The surface this binder covers is a short helix and the loop leading into it, bordered by a neighbouring helix and a second loop, on a PadR-like family transcriptional regulator from Halobacteria. All structures and binding effects here were computed, so none should be taken as an experimental result.

Target sequence: MVNEDWQNSATDPVLRLLYEAGIAVSPGAITLNLQYQLERPPSRSTVTRAIEGLSDQGLITKMDPEKPYYTLTEEGEEYAEKNISV

Starting binder, 64 residues: MSEEERERIRAQIIQILKEIRINANLVVRAIEEGPPGITDEIILDTIGNIIFRAEQAERLFRML

Computed backbone of the complex, before any changes:
Amino acid sequence: MVNEDWQNSATDPVLRLLYEAGIAVSPGAITLNLQYQLERPPSRSTVTRAIEGLSDQGLITKMDPEKPYYTLTEEGEEYAEKNISV
Amino acid sequence: MSEEERERIRAQIIQILKEIRINANLVVRAIEEGPPGITDEIILDTIGNIIFRAEQAERLFRML
Repeated sequence: MVNEDWQNSATDPVLRLLYEAGIAVSPGAITLNLQYQLERPPSRSTVTRAIEGLSDQGLITKMDPEKPYYTLTEEGEEYAEKNISV
Repeated sequence: MSEEERERIRAQIIQILKEIRINANLVVRAIEEGPPGITDEIILDTIGNIIFRAEQAERLFRML
């Protein structure tokens, strides 16, 4: 659900995917996973914007600044636990 | 290294390999089906992610 201006339709699915993966995941791998998990999968550009929003909020970060593999921050893990049902 | 730490590392390796298996299957499916929203760039990015995670699993295994 889109409750804040930094969110879009991919925000919760991305957050959930990263929470379950437990380590860094690339934008392409996120997009491909959501393609086969969701009835209305987000585009790569929507995923990219969700990543930007999550990163701006300090909820995800790159494991290595030079590589596009994202993981939850400590704050992101807490946010996911509060905001992701089971 | 404690046995508790070894067990945790083994579990991490197994989880990584299970996720690689899932992503490899998704890549195979995407190549076979050619869905319009999945570009060559997305497939290559996912293969790169598999390589990155395999390298992580190797490093973890070498710690045991």

The binder's first helix ran from target Ala21 to Tyr36, with its Leu26 resting against target Leu32, Asn33 and Tyr36. Its second helix covered target Ser26, Gly28 and Ala29 and reached Met63 and Tyr69. Each variant was made from, and compared with, the best design so far, called the parent.

N23L replaced a first-helix asparagine that hydrogen-bonded to target Asn33. It was predicted to weaken binding greatly. The variant could not be placed reliably on the target, perhaps because leucine left the amide of Asn33 without a polar partner.

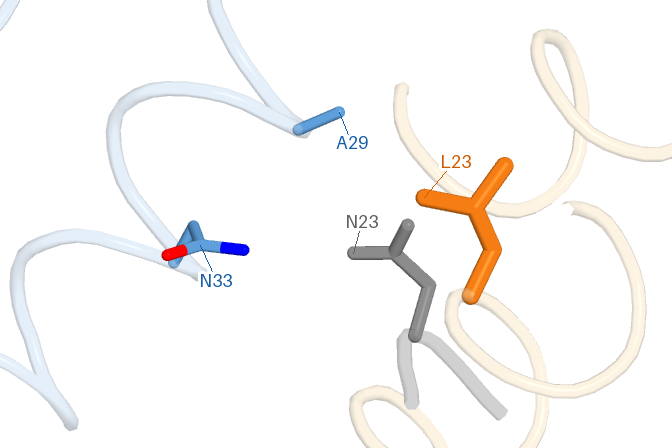
N23L near target Ala29 and Asn33, with the old side chain gray, the new one orange and target residues blue. Only one of the repeated predictions is pictured each time, with dashes for its possible hydrogen bonds; some don't hold up in repeat predictions, and the text doesn't count them.

T46L changed a second-helix threonine lying against target Ala29 and Leu32. The predicted effect was strongly negative, and no dependable binding mode emerged. Leucine is longer than threonine and probably did not fit where the helices met.

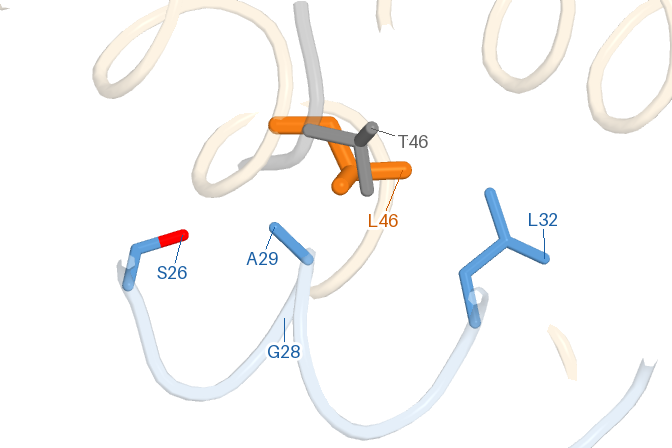
T46L with target Ser26, Gly28, Ala29 and Leu32.

One turn earlier, I42H replaced an isoleucine touching target Gly28, Thr31 and Arg44. This variant was far inferior by the score, and its placement was uncertain. Glycine leaves a shallow hollow on a helix, which a flat, polar ring may fill poorly.

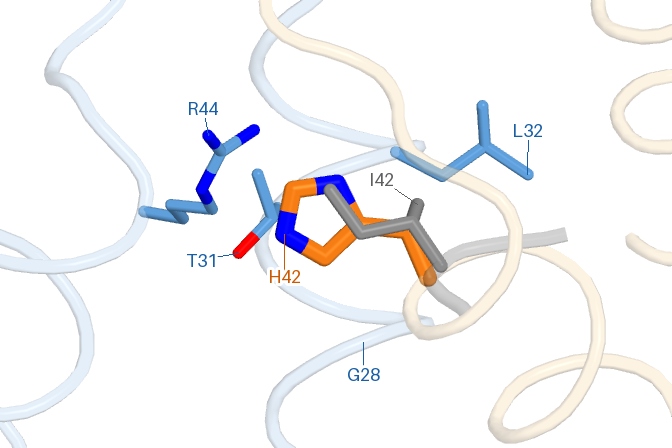
I42H beside target Gly28, Thr31, Leu32 and Arg44.

I42L exchanged the same isoleucine, over target Gly28, Thr31 and Arg44, for its isomer. This was expected to hurt badly and gave no convincing complex. Since size and hydrophobicity hardly changed, the site appeared to depend on shape, with isoleucine branching nearer the backbone.

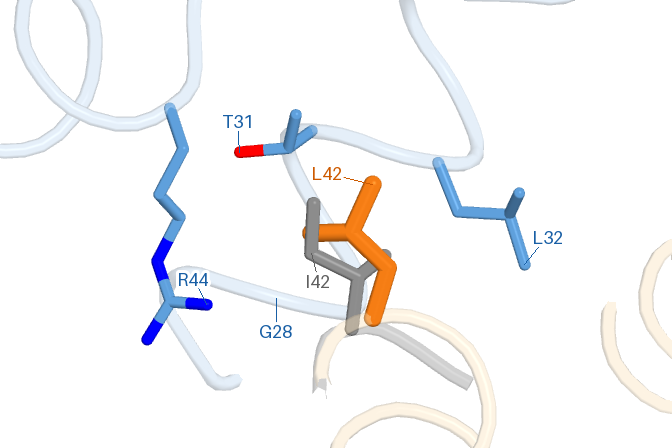
I42L beside target Gly28, Thr31, Leu32 and Arg44.

E41A trimmed a second-helix glutamate that only grazed target Arg44. Predicted binding was essentially unchanged, and the parent was kept. Alanine made no lasting contact, suggesting that the nearby opposite charges had contributed little.

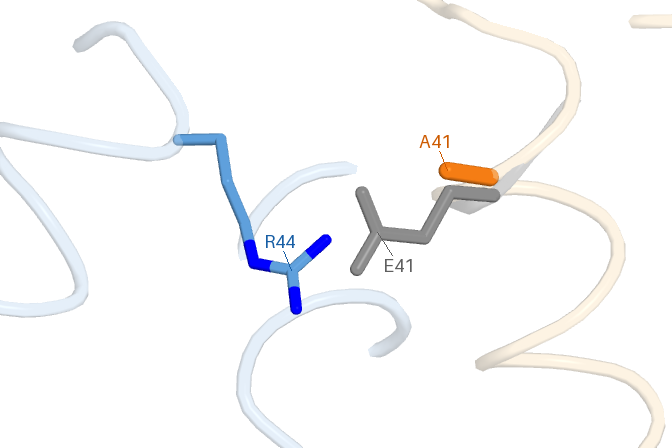
E41A and target Arg44.

E19Q removed the charge from a first-helix residue in faint contact with target Ala21 and Ile23. It was predicted to strengthen binding and was carried forward. Gln19 settled against both residues, plausibly because a neutral amide costs less to bury beside nonpolar groups than a carboxylate does.

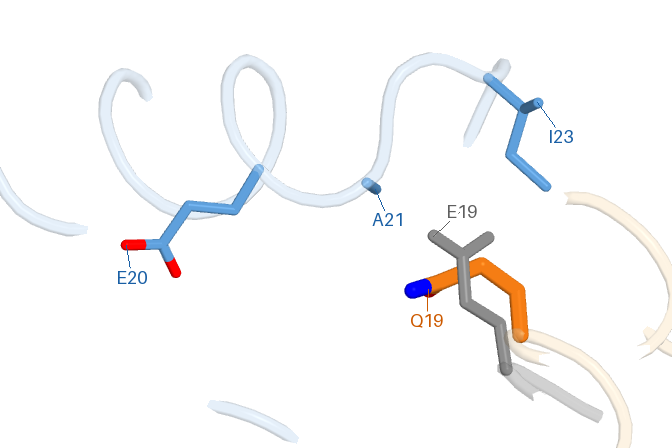
E19Q with target Glu20, Ala21 and Ile23.

Q12F+E32R changed two first-helix residues, neither in regular contact with the target. The pair was far superior by the score, making this variant the parent. Phe12 lay against target Ile23, binder Gln15 gained a hydrogen bond to the backbone of target Glu20, and Arg32 found no steady partner. Covering a hydrophobic side chain could explain the gain, as could adding positive charge against an acidic target, but neither replacement was tested alone.

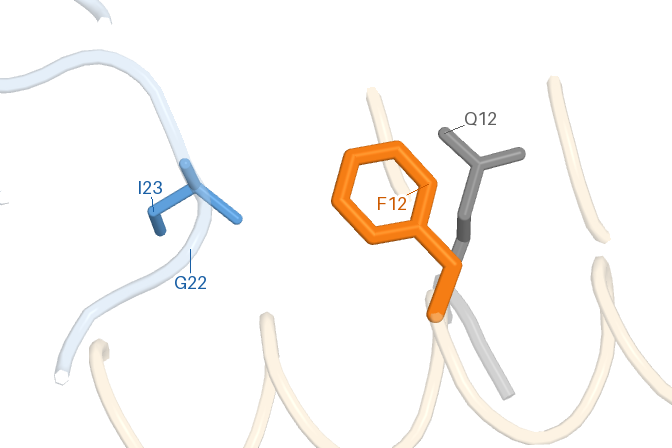
Q12F near target Gly22 and Ile23.

I38L altered the loop between the binder's helices, where isoleucine touched target Leu32 and Gln35. The predicted effect was negative. Leucine kept both contacts and added target Tyr36, while binder Arg53 reached target Ala24, so the contacts did not explain the decline.

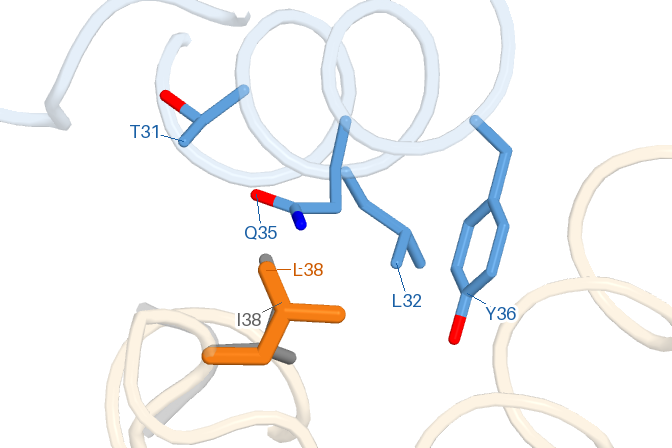
I38L among target Thr31, Leu32, Gln35 and Tyr36.

N23H+I42Y put rings in place of the asparagine bonded to target Asn33 and the isoleucine over target Gly28, Thr31 and Arg44. Together they were expected to hurt severely, and no trustworthy arrangement was found. Either could have been responsible, since both positions had already resisted replacement.

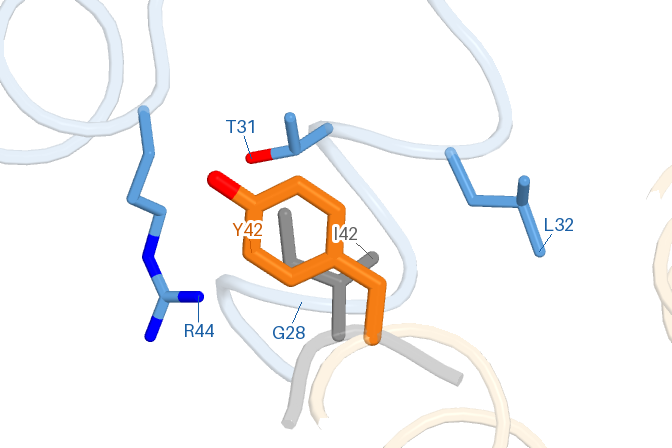
I42Y with target Gly28, Thr31, Leu32 and Arg44.

I42H was then tried in the current parent, where isoleucine still met target Gly28, Thr31 and Arg44. Again it was predicted to weaken binding sharply, though this time a complex could be modelled. Histidine kept Thr31 and Arg44 but lost Gly28, and binder Asn49 lost a hydrogen bond to target Ser26. New contacts from binder Ile38 to target Thr31 and binder Arg53 to target Ala24 did not compensate. A poor fit over the glycine may have disturbed the helix farther along.

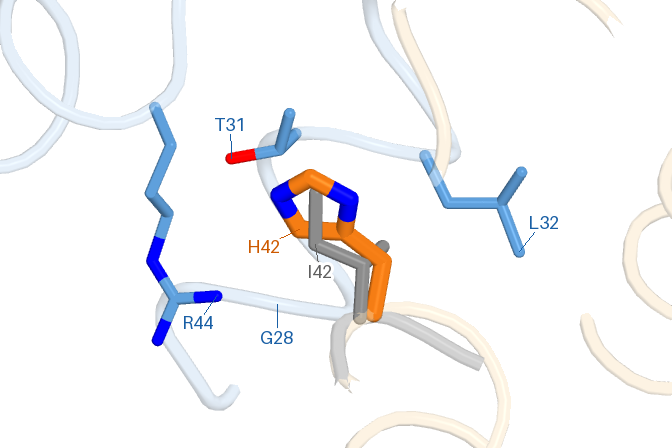
I42H against target Gly28, Thr31, Leu32 and Arg44.

N49K replaced a second-helix asparagine that touched target Val25 and Tyr69 and hydrogen-bonded to both the backbone and side chain of target Ser26. By the score it was far inferior, with no well-defined docking. An amide can both donate and accept hydrogen bonds at short reach, which the long, donor-only lysine presumably could not imitate.

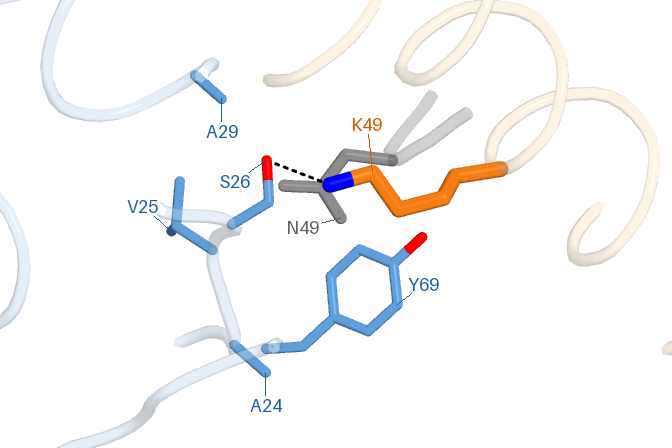
N49K with target Ala24, Val25, Ser26, Ala29 and Tyr69.

I38L+D45T changed the loop isoleucine on target Leu32 and Gln35, along with a second-helix aspartate hydrogen-bonded to target Ser26 and the Gly28 backbone. The predicted effect was heavily negative, and the binder's position was unresolved. Aspartate suits the exposed backbone NH groups at the start of a helix, so its loss likely mattered, although I38L was also unfavorable alone.

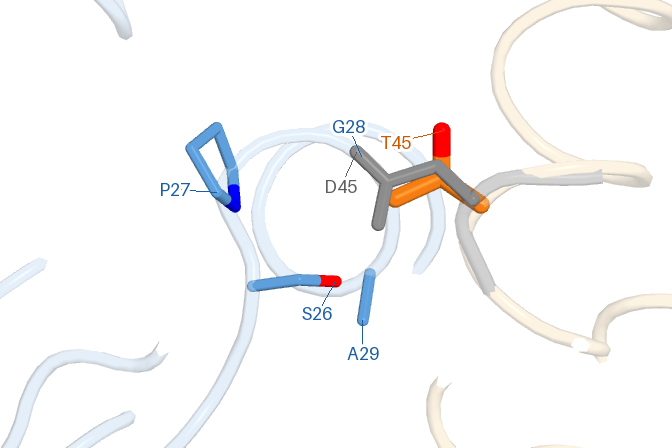
D45T, with the variant laid onto the earlier design's pose, near target Ser26, Pro27, Gly28 and Ala29.

Q19M+D45T paired that same aspartate replacement with a change to the glutamine on target Ala21 and Ile23. This was predicted to weaken binding greatly. Met19 retained only Ile23, Thr45 merely brushed target Ser26 and Gly28, and binder Gln15 lost its bond to target Glu20. Binder Ile42 did gain target Leu32, and the backbone of binder Gly48 bonded to target Tyr69. The missing aspartate hydrogen bonds were a plausible cause, but D45T was never isolated.

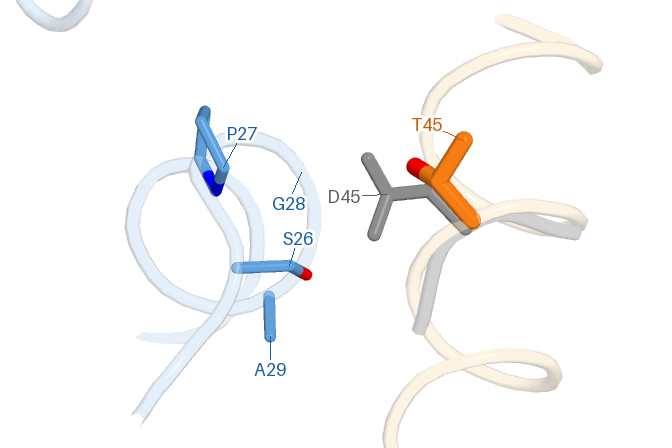
D45T beside target Ser26, Pro27, Gly28 and Ala29.

E33D shortened a first-helix glutamate that hydrogen-bonded to target Tyr36. It was expected neither to help nor to hurt, and was not adopted. Aspartate made the same bond, so either length apparently served.

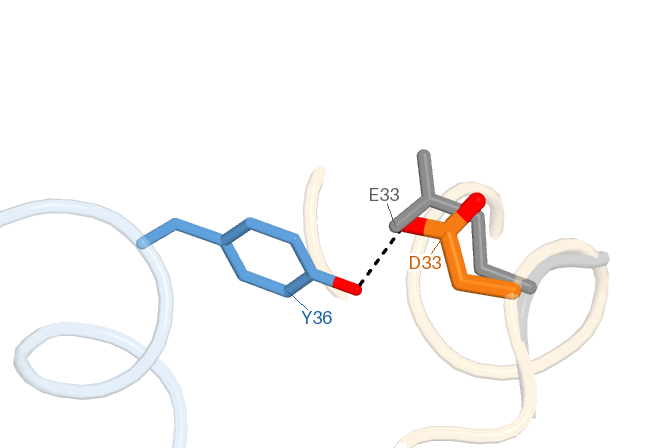
E33D and target Tyr36.

V27K replaced a first-helix valine at the fringe of target Leu32. The variant was far inferior by the score and could not be docked with confidence. Valine's slight contact did not account for this; lysine may have brought charge into a nonpolar region or upset the binder's own fold.

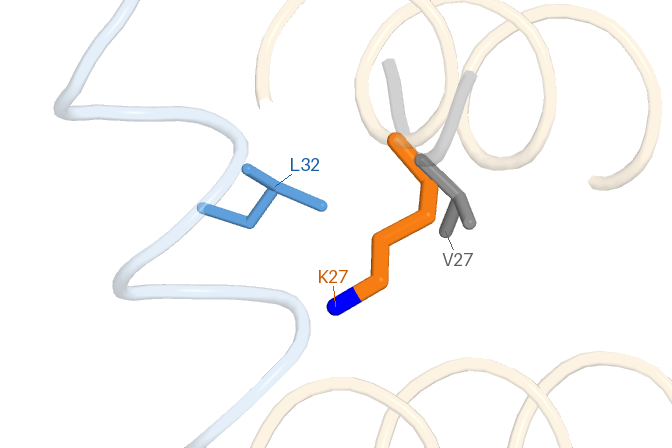
V27K, superimposed on the earlier design's pose, with target Leu32.

A30L+I42L enlarged a first-helix alanine that skimmed target Leu32 and Tyr36, and reshaped the isoleucine over target Gly28, Thr31 and Arg44. The combination was expected to hurt greatly and yielded no reliable complex. I42L alone had done likewise in an earlier parent, so little could be concluded about A30L.

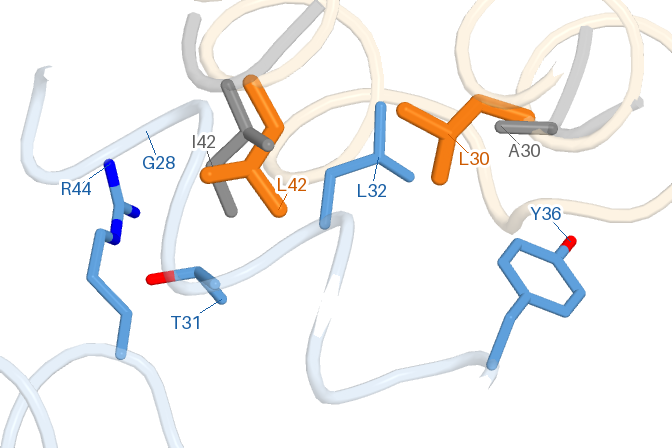
A30L+I42L, overlaid on the earlier design's pose, with target Gly28, Thr31, Leu32, Tyr36 and Arg44.

R53S shortened a second-helix arginine that leaned on target Ile23. The predicted effect was positive, and this variant became the parent. Serine only lightly touched target Ile23 and Ala24, and binder Phe12 lost its contact with Ile23. However, binder Asn49 gained a hydrogen bond to the backbone of target Ala24, the binder's Gly48 backbone bonded to target Tyr69, and binder Gln56 met target Met63. Removing the bulky arginine may have let the helix seat more closely.

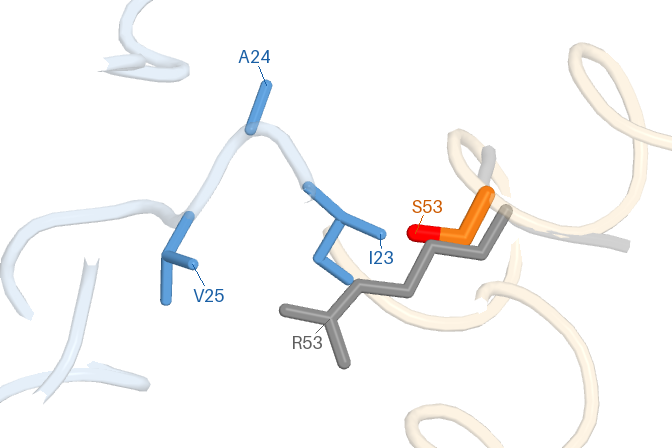
R53S with target Ile23, Ala24 and Val25.

R29V replaced a first-helix arginine lying along target Tyr36. The score was about level, so the parent stayed. Valine also touched the ring, suggesting that this contact did not need a charge.

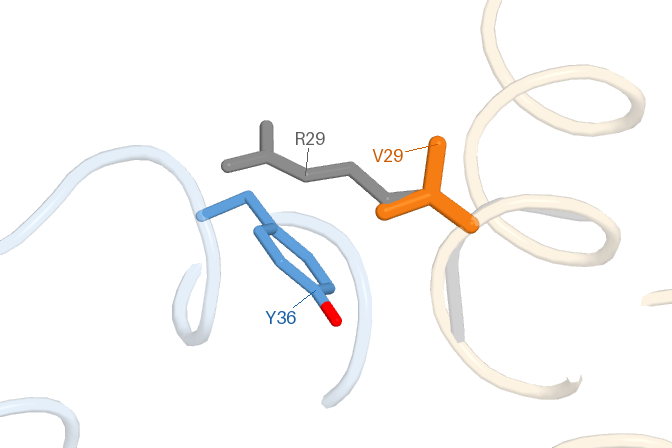
R29V and target Tyr36.

The best design overall carried Q12F+E19Q+E32R+R53S. It was far superior to the start by the score, and its interface was predicted with confidence.

Final sequence: MSEEERERIRAFIIQILKQIRINANLVVRAIREGPPGITDEIILDTIGNIIFSAEQAERLFRML

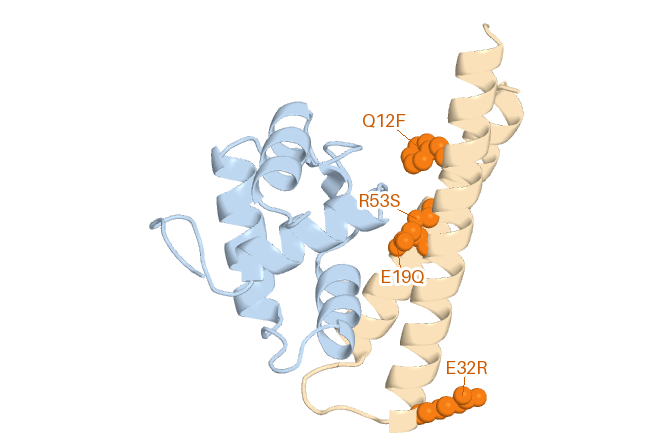
The whole final complex, with the target pale blue, the binder pale orange and side chains that differ from the start as orange spheres.

For this target, the predictions favored a closely fitted second helix on the binder: beta-branched Ile42 over target Gly28, compact Thr46 against target Ala29 and Leu32, and short, polar Asp45 and Asn49 hydrogen-bonding around target Ser26. A small serine was preferred to arginine at binder position 53, and isoleucine to leucine at loop position 38. On the first helix they favored neutral amides, with Asn23 paired to target Asn33 and Gln19 against target Ala21 and Ile23.

Binder Gln15, Leu26 and Phe52 also carried the modelled interface, the last against target Met63, Lys67 and Tyr69, but none was varied. Phe12 and Arg32 were supported only as a pair, while binder positions 29, 33 and 41 each tolerated the one replacement tried. The changes to avoid, by these predictions, were lysine at binder position 27 or 49, larger or differently branched side chains at 42 and 46, and replacements that gave up the hydrogen bonds to target Ser26, Gly28 or Asn33.